The target is a DUF7674 domain-containing protein from Bacteroidota: MSAWRKRAIACLPELRKEFEDPSTSIYGVFMELLPATVNAHKNNDATQLRRCYEFAAWCFTQKSKDLWNAAAVSFYEHLGDRAETLQGMHLWVSRDIYLEIRGLLKQRLDDVVMKELDKRYGVRG

The starting binder is a nanobody (VHH): QVQLVETGGGLVQPGGSLRLSCTASGFTVRYALMNWVRQAPGKGLEWLSGILGELGRTWYADSVKGRFTISRDNAKNTLYLQMNSLQPDDTAVYFCARGAFGYGRGAYDYWGQGTQVTVSS

Structure prediction before any mutation:
Amino acid sequence: MSAWRKRAIACLPELRKEFEDPSTSIYGVFMELLPATVNAHKNNDATQLRRCYEFAAWCFTQKSKDLWNAAAVSFYEHLGDRAETLQGMHLWVSRDIYLEIRGLLKQRLDDVVMKELDKRYGVRG
Amino acid sequence: QVQLVETGGGLVQPGGSLRLSCTASGFTVRYALMNWVRQAPGKGLEWLSGILGELGRTWYADSVKGRFTISRDNAKNTLYLQMNSLQPDDTAVYFCARGAFGYGRGAYDYWGQGTQVTVSS
Repeated sequence: MSAWRKRAIACLPELRKEFEDPSTSIYGVFMELLPATVNAHKNNDATQLRRCYEFAAWCFTQKSKDLWNAAAVSFYEHLGDRAETLQGMHLWVSRDIYLEIRGLLKQRLDDVVMKELDKRYGVRG
Repeated sequence: QVQLVETGGGLVQPGGSLRLSCTASGFTVRYALMNWVRQAPGKGLEWLSGILGELGRTWYADSVKGRFTISRDNAKNTLYLQMNSLQPDDTAVYFCARGAFGYGRGAYDYWGQGTQVTVSS
């Protein structure tokens, strides 16, 4: 079993059968991870939030194209799509990662929202 | 509307160099995840390199690391691929592509028509 499948199962153990399925790609994992992260914000579930954001960060730092690409375009780019993740992401996404993926958010969010998010990270326009 | 246009391909001898260009319209290259991808005759798509966002972090496939360099000119909204030490197995159609959520195709939502690179003695 690959390292990312083992980590995905540790992150969302209730989805073990889904993640063990050989047809499930890393993109399929992020299709489950993003909603799980939204729900963790709704429930103020710090343990689940840590697991979800650490899994995404681990993928983003890997050399494998599919791993860092999926984290970027299937997770970070979409954190602004829901109020829960938009409002809470600054507590979990490091400033170093934010600076890397900020452009992806800027293409999806209006300038007022981006200015507020930048302020939370201490980023000057 | 989003458009990507590749130029700069051609015939080159083994060991030679080429620089490919990709001019984008309809979006800002500096904010996006941009990629170079190639397709050799009779083969599937091969991802070569990517560049992400305002900080310009880059990635390279092992097959081209050290020989190819991705870059961009943000004022011209243009992506580049500098290709050095070209060999016959680099012969392919080269595409620039914008990264997006996608399944099975390397996660691209837009790409150009491609530019042919032929490495032959």

The site is mostly helical. The target offers nonpolar surface at Tyr27, Phe60, Trp68, Leu99 and Leu104, among charged residues such as Lys65, Glu77, Glu100, Arg102 and Lys106. The nanobody meets it with its three binding loops, CDR1, CDR2 and CDR3, and part of its framework. Residues are numbered sequentially along each chain, not by an antibody scheme. Every complex here is a computed model, and every outcome is a prediction rather than a measurement.

Problem: The first mutant carries R57S and W59Y in CDR2. How does it compare with the start?

Solution: Predicted binding is greatly reduced. In the starting binder, Arg57 lies against target Glu100 and Trp59 against target Trp68, whereas the mutant cannot be placed reliably. Both side chains shrink and a positive charge disappears, but neither substitution can be blamed individually. The start remains the best design so far.

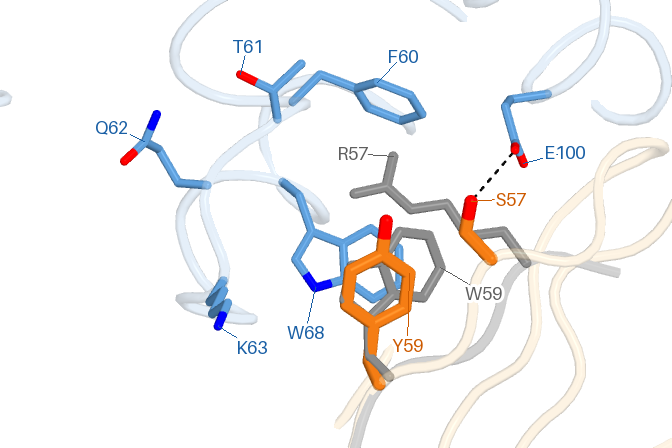
R57S and W59Y near target Phe60, Trp68 and Glu100, with old side chains gray, new ones orange and target residues blue. These views use one predicted model apiece and draw its polar contacts as dashes; the description keeps to bonds found in a majority of the models.

Problem: What happens when E54D shortens an acidic CDR2 side chain by one carbon?

Solution: It is predicted to destabilize the complex severely. Binder Glu54 forms a salt bridge with target Arg102, and with aspartate the model finds no dependable arrangement. Since the charge is the same, the likely issue is reach. Glu54 stays.

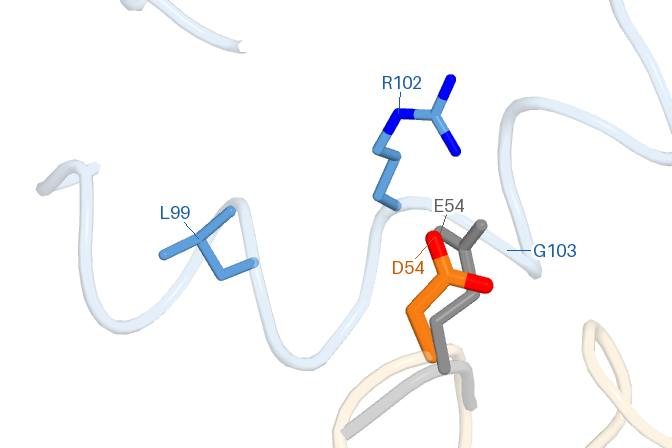
E54D laid onto the earlier design's pose, beside target Leu99, Arg102 and Gly103.

Problem: Suppose we combine Y31D in CDR1 with L52F and W59Y in CDR2. What follows?

Solution: This is a far poorer predicted binder, and we set it aside. The original Tyr31 rests on target Gly103, Lys106 and Gln107, while its backbone hydrogen-bonds to Leu104 and Gln107. Binder Leu52 contacts target Phe60 and Leu104, and Trp59 meets target Trp68. With all three altered and no trustworthy placement, the cause cannot be assigned.

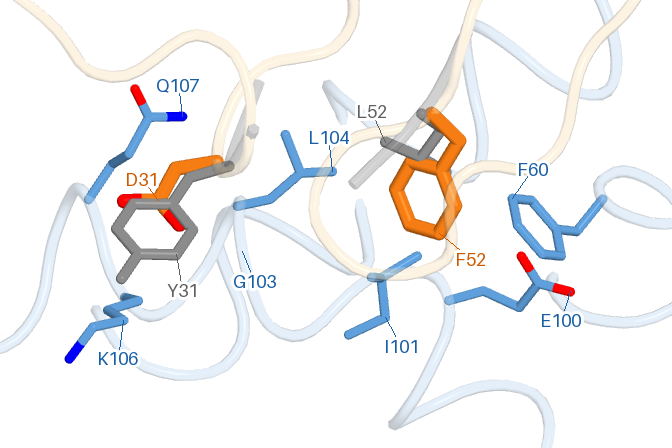
Y31D and L52F laid onto the earlier design's pose, near target Phe60, Leu104, Lys106 and Gln107.

Problem: Y31F removes a hydroxyl group and L52W introduces a double ring. How does the pair fare?

Solution: The pair is predicted to impair binding heavily and is dropped. The mutant's position is uncertain, so we cannot tell whether Phe31 preserves tyrosine's contacts. Tryptophan may crowd the space that Leu52 occupies against target Phe60 and Leu104. That would also fit the L52F mutant, though neither isolates position 52.

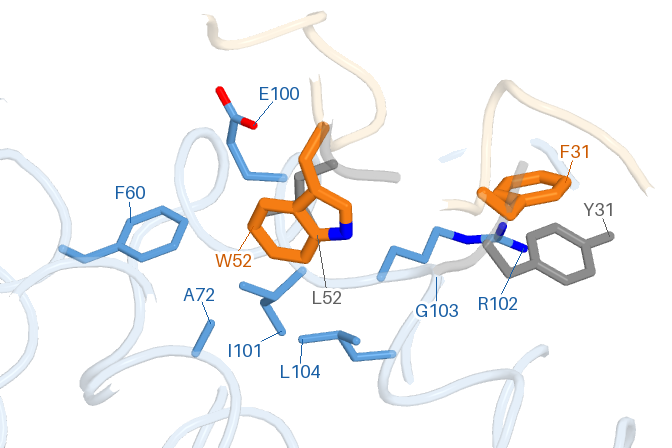
Y31F and L52W with target Phe60, Gly103 and Leu104.

Problem: What if two CDR1 neighbours grow together, through A32I and L33F?

Solution: Predicted binding is sharply reduced. Binder Ala32 only grazes target Leu104 and Gln107, while Leu33 sits against target Trp68. The enlarged pair yields no well-defined complex, perhaps because the loop lacks room for one or both. We keep the starting design.

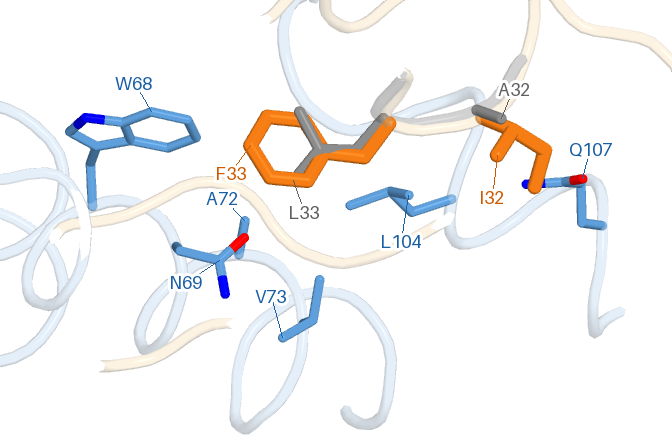
A32I and L33F laid onto the earlier design's pose, near target Trp68, Leu104 and Gln107.

Problem: Now take L55F in CDR2 with G102H in CDR3. Which way does the prediction move?

Solution: The mutant is a poorer predicted binder and is not kept. Binder Leu55 lies on target Leu99 and Glu100, and Gly102 brushes target Tyr27. The new rings have no reliable modelled contacts. Extra bulk or the loss of glycine's flexibility could be responsible.

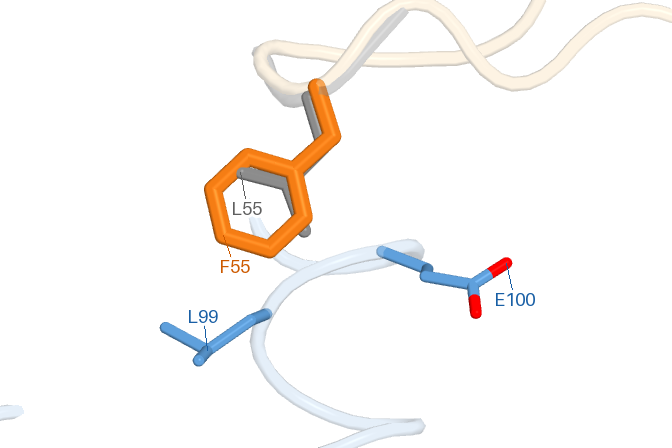
L55F beside target Leu99 and Glu100.

Problem: L33I exchanges a CDR1 leucine for its isomer. What does that do?

Solution: It is predicted to stabilize the complex, and this mutant becomes the best design so far. Ile33 packs against target Trp68 just as leucine does, so that contact does not explain the gain. Branching closer to the backbone may fit the surface better or steady the loop.

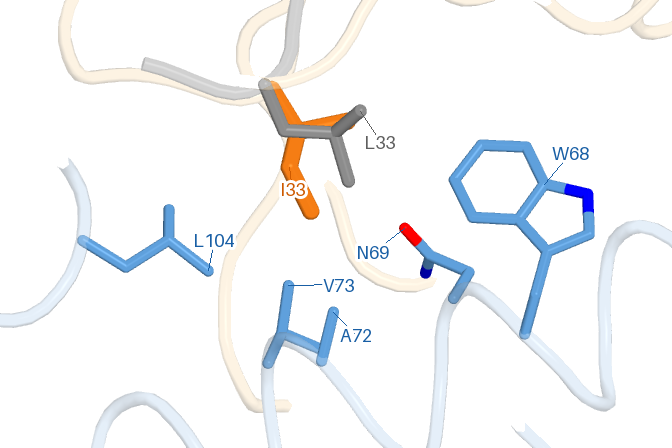
L33I with target Trp68, Val73 and Leu104.

Problem: With Ile33 in place, what comes of changing each loop, through Y31W, R57S and G99D?

Solution: Predicted binding is much reduced, and none of the three is retained. In the best design so far, Tyr31 lies along target Gly103, Lys106 and Gln107, Arg57 forms a salt bridge with target Glu100, and binder Gly99 has no steady partner. The mutant has no convincing placement. Losing the salt bridge is a plausible cost, but R57S again comes with other substitutions.

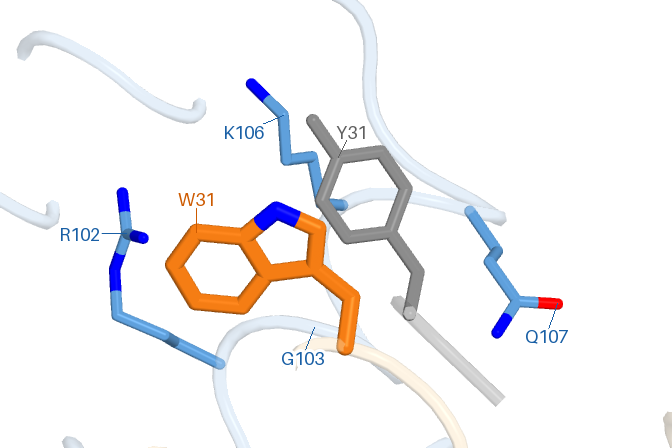
Y31W near target Gly103, Lys106 and Gln107.

Problem: W59M puts a flexible, nonpolar chain in CDR2. How does it compare?

Solution: It is predicted to destabilize the complex greatly. Binder Trp59 presents an aromatic face to target Trp68, and with methionine no clear binding geometry emerges. Hydrophobicity alone seems insufficient here, and a flat ring may matter. Methionine is rejected.

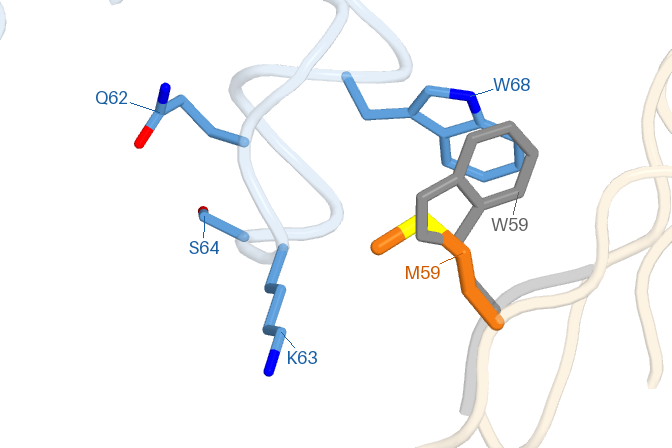
W59M with target Gln62, Lys63 and Trp68.

Problem: What is the effect of two new leucines in CDR3, A100L and Y108L?

Solution: The result is a much poorer predicted binder, which we discard. Binder Ala100 lightly touches target Val73, and Tyr108 hydrogen-bonds to target Lys65. A leucine side chain cannot make that bond, and one at position 100 may be too large. The mutant's orientation is unresolved, leaving both explanations open.

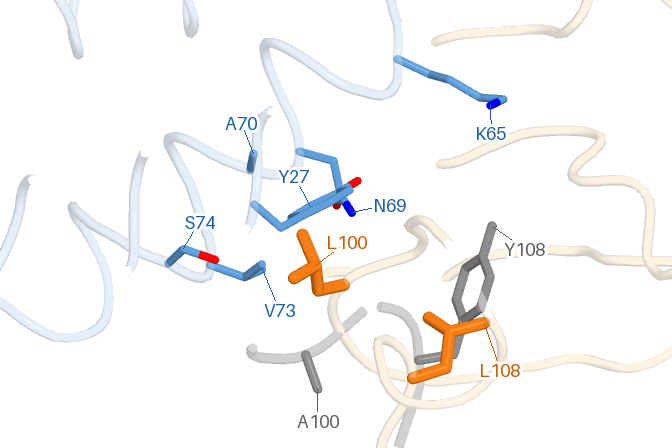
A100L and Y108L near target Tyr27, Lys65 and Val73.

Problem: Consider Y31E in CDR1 together with G99T in CDR3. What would you expect?

Solution: Predicted binding is improved, and both substitutions are carried forward. Glu31 gives up tyrosine's contact with target Gln107 and its backbone bond to Leu104, but still lies on Gly103 and Lys106, now forming a salt bridge with the lysine. Thr99 just reaches target Asn69 and Val73, where glycine makes no steady contact.

Elsewhere, binder Trp59 gains contact with target Phe60 and a hydrogen bond to the Gln62 backbone, and binder Phe101 meets target Glu77. The charge pairing looks favorable, but this mutant alone cannot divide the credit.

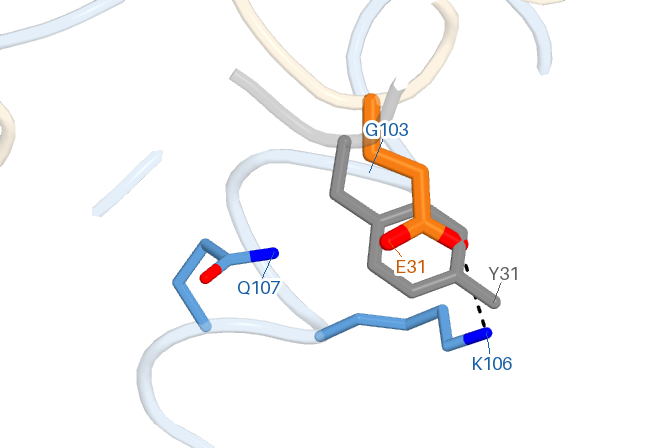
Y31E beside target Gly103, Lys106 and Gln107.

Problem: What happens if T99G restores glycine while Glu31 stays?

Solution: The reversal is predicted to impair binding severely, so Thr99 remains. Its touch on target Asn69 and Val73 is faint, yet without it the model cannot settle on a complex. Such slight contacts hardly explain the effect. Threonine may restrain CDR3 in a useful shape, a role that the earlier mutant containing Asp99 gives no reason to extend to other side chains.

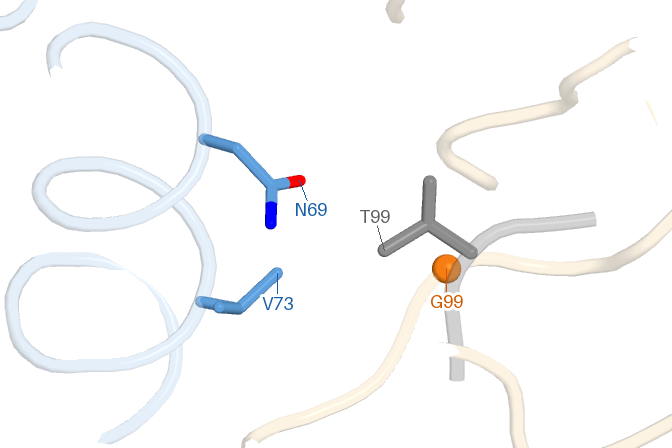
T99G with target Asn69 and Val73.

Problem: How does a mutant with G50A and G56S in CDR2 and R105F in CDR3 perform?

Solution: It is a better predicted binder and becomes the best design so far. Neither glycine has a steady target contact, whereas Ala50 reaches target Trp68 and Ser56 skims Glu100. Phe105 loses arginine's hydrogen bond to target Ser25, keeps the contact with Tyr27 and adds Met31.

Binder Leu55 also gains target Asp96, while Leu52 leaves target Leu104 and Trp59 loses its bond to target Gln62. Added nonpolar packing may outweigh these losses, although no single substitution is isolated.

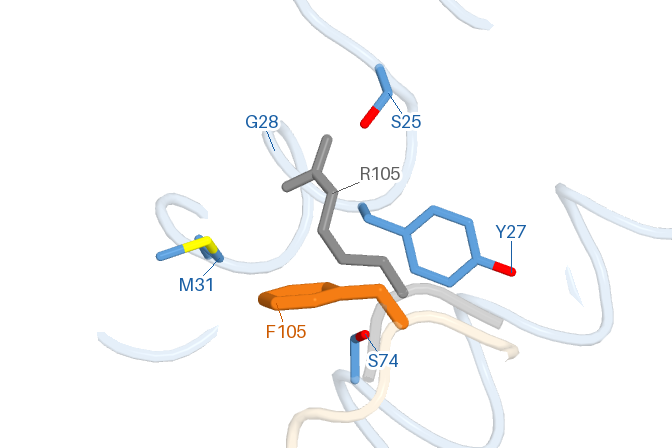
R105F near target Ser25, Tyr27 and Met31.

Problem: On this background, what does W59Y do by itself?

Solution: It is predicted to improve binding, and we keep it. Trp59 packs against target Phe60 and Trp68. Tyr59 retains the Trp68 contact and hydrogen-bonds to the backbone of Phe60. Binder Ile33 now reaches target Leu104, and Leu55 gains a backbone hydrogen bond to target Glu100, which binder Leu52 no longer touches.

Tyrosine apparently supplies the ring that methionine lacks, plus a well-placed hydroxyl. The earlier losses involving W59Y therefore probably reflect its companion substitutions or the different background.

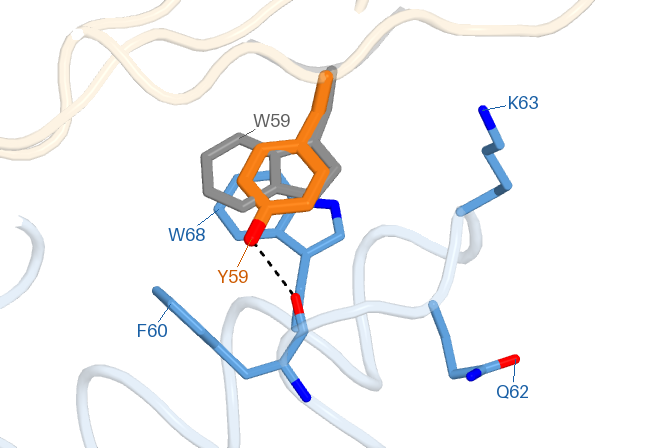
W59Y with target Phe60, Gln62 and Trp68.

Problem: What results from E31A, S56E and F101L, one substitution in each loop?

Solution: Together they are predicted to destabilize the complex strongly, and none is adopted. Ala31 loses the salt bridge to target Lys106 and only brushes Gly103, Leu104 and Gln107. Leu101 keeps phenylalanine's contacts with target Glu77 and Gln107 but loses Leu104. Glu56, like serine, scarcely meets target Glu100, yet brings a like charge near it, and binder Leu55 loses its backbone bond to that residue. Any of these changes could contribute.

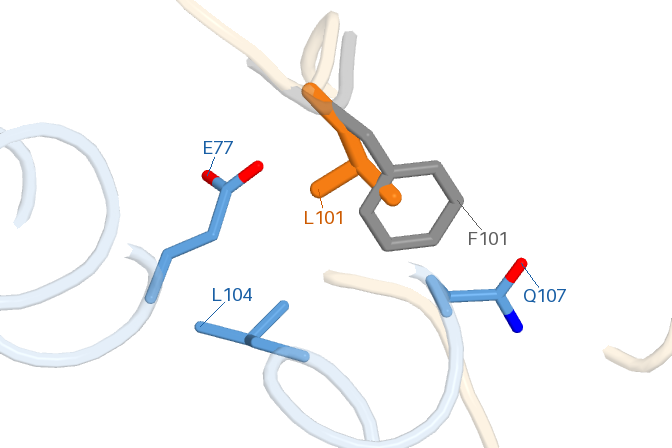
F101L beside target Glu77, Leu104 and Gln107.

The best design overall carries Y31E, L33I, G50A, G56S, W59Y, G99T and R105F, and is a far better predicted binder than the start. Its sequence is: QVQLVETGGGLVQPGGSLRLSCTASGFTVREAIMNWVRQAPGKGLEWLSAILGELSRTYYADSVKGRFTISRDNAKNTLYLQMNSLQPDDTAVYFCARTAFGYGFGAYDYWGQGTQVTVSS

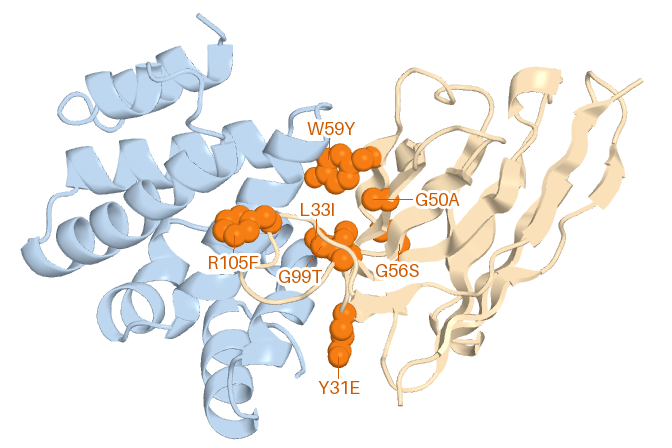
The whole final complex, with the target pale blue, the binder pale orange and side chains that differ from the start as orange spheres.

What, then, does this target want from a binder? The predictions favor a snug, largely nonpolar cluster around target Trp68, built from binder Ile33, framework Trp47, Ala50 and an aromatic residue at 59, preferably tyrosine in the final setting. Binder Leu52 covers target Phe60, and Leu55 lies across target Asp96, Leu99 and Glu100. They also favor complementary charges with enough reach: binder Glu54 for target Arg102 and, on less direct evidence, Glu31 for target Lys106 and Arg57 near target Glu100.

In CDR3, the models favor threonine over glycine at 99. The preferred design sets Phe101 against target Glu77, Leu104 and Gln107, and Phe105 against target Tyr27, while Tyr103 and Tyr108 hydrogen-bond to target His78 and Lys65, respectively.

The clearest things to avoid, each tested alone, are aspartate at binder position 54, methionine at 59 and a return to glycine at 99. Large rings at 33, 52 and 55, and the removal of Arg57, Phe101 or Tyr108, also accompany reduced predicted binding, though they are tested only in combinations.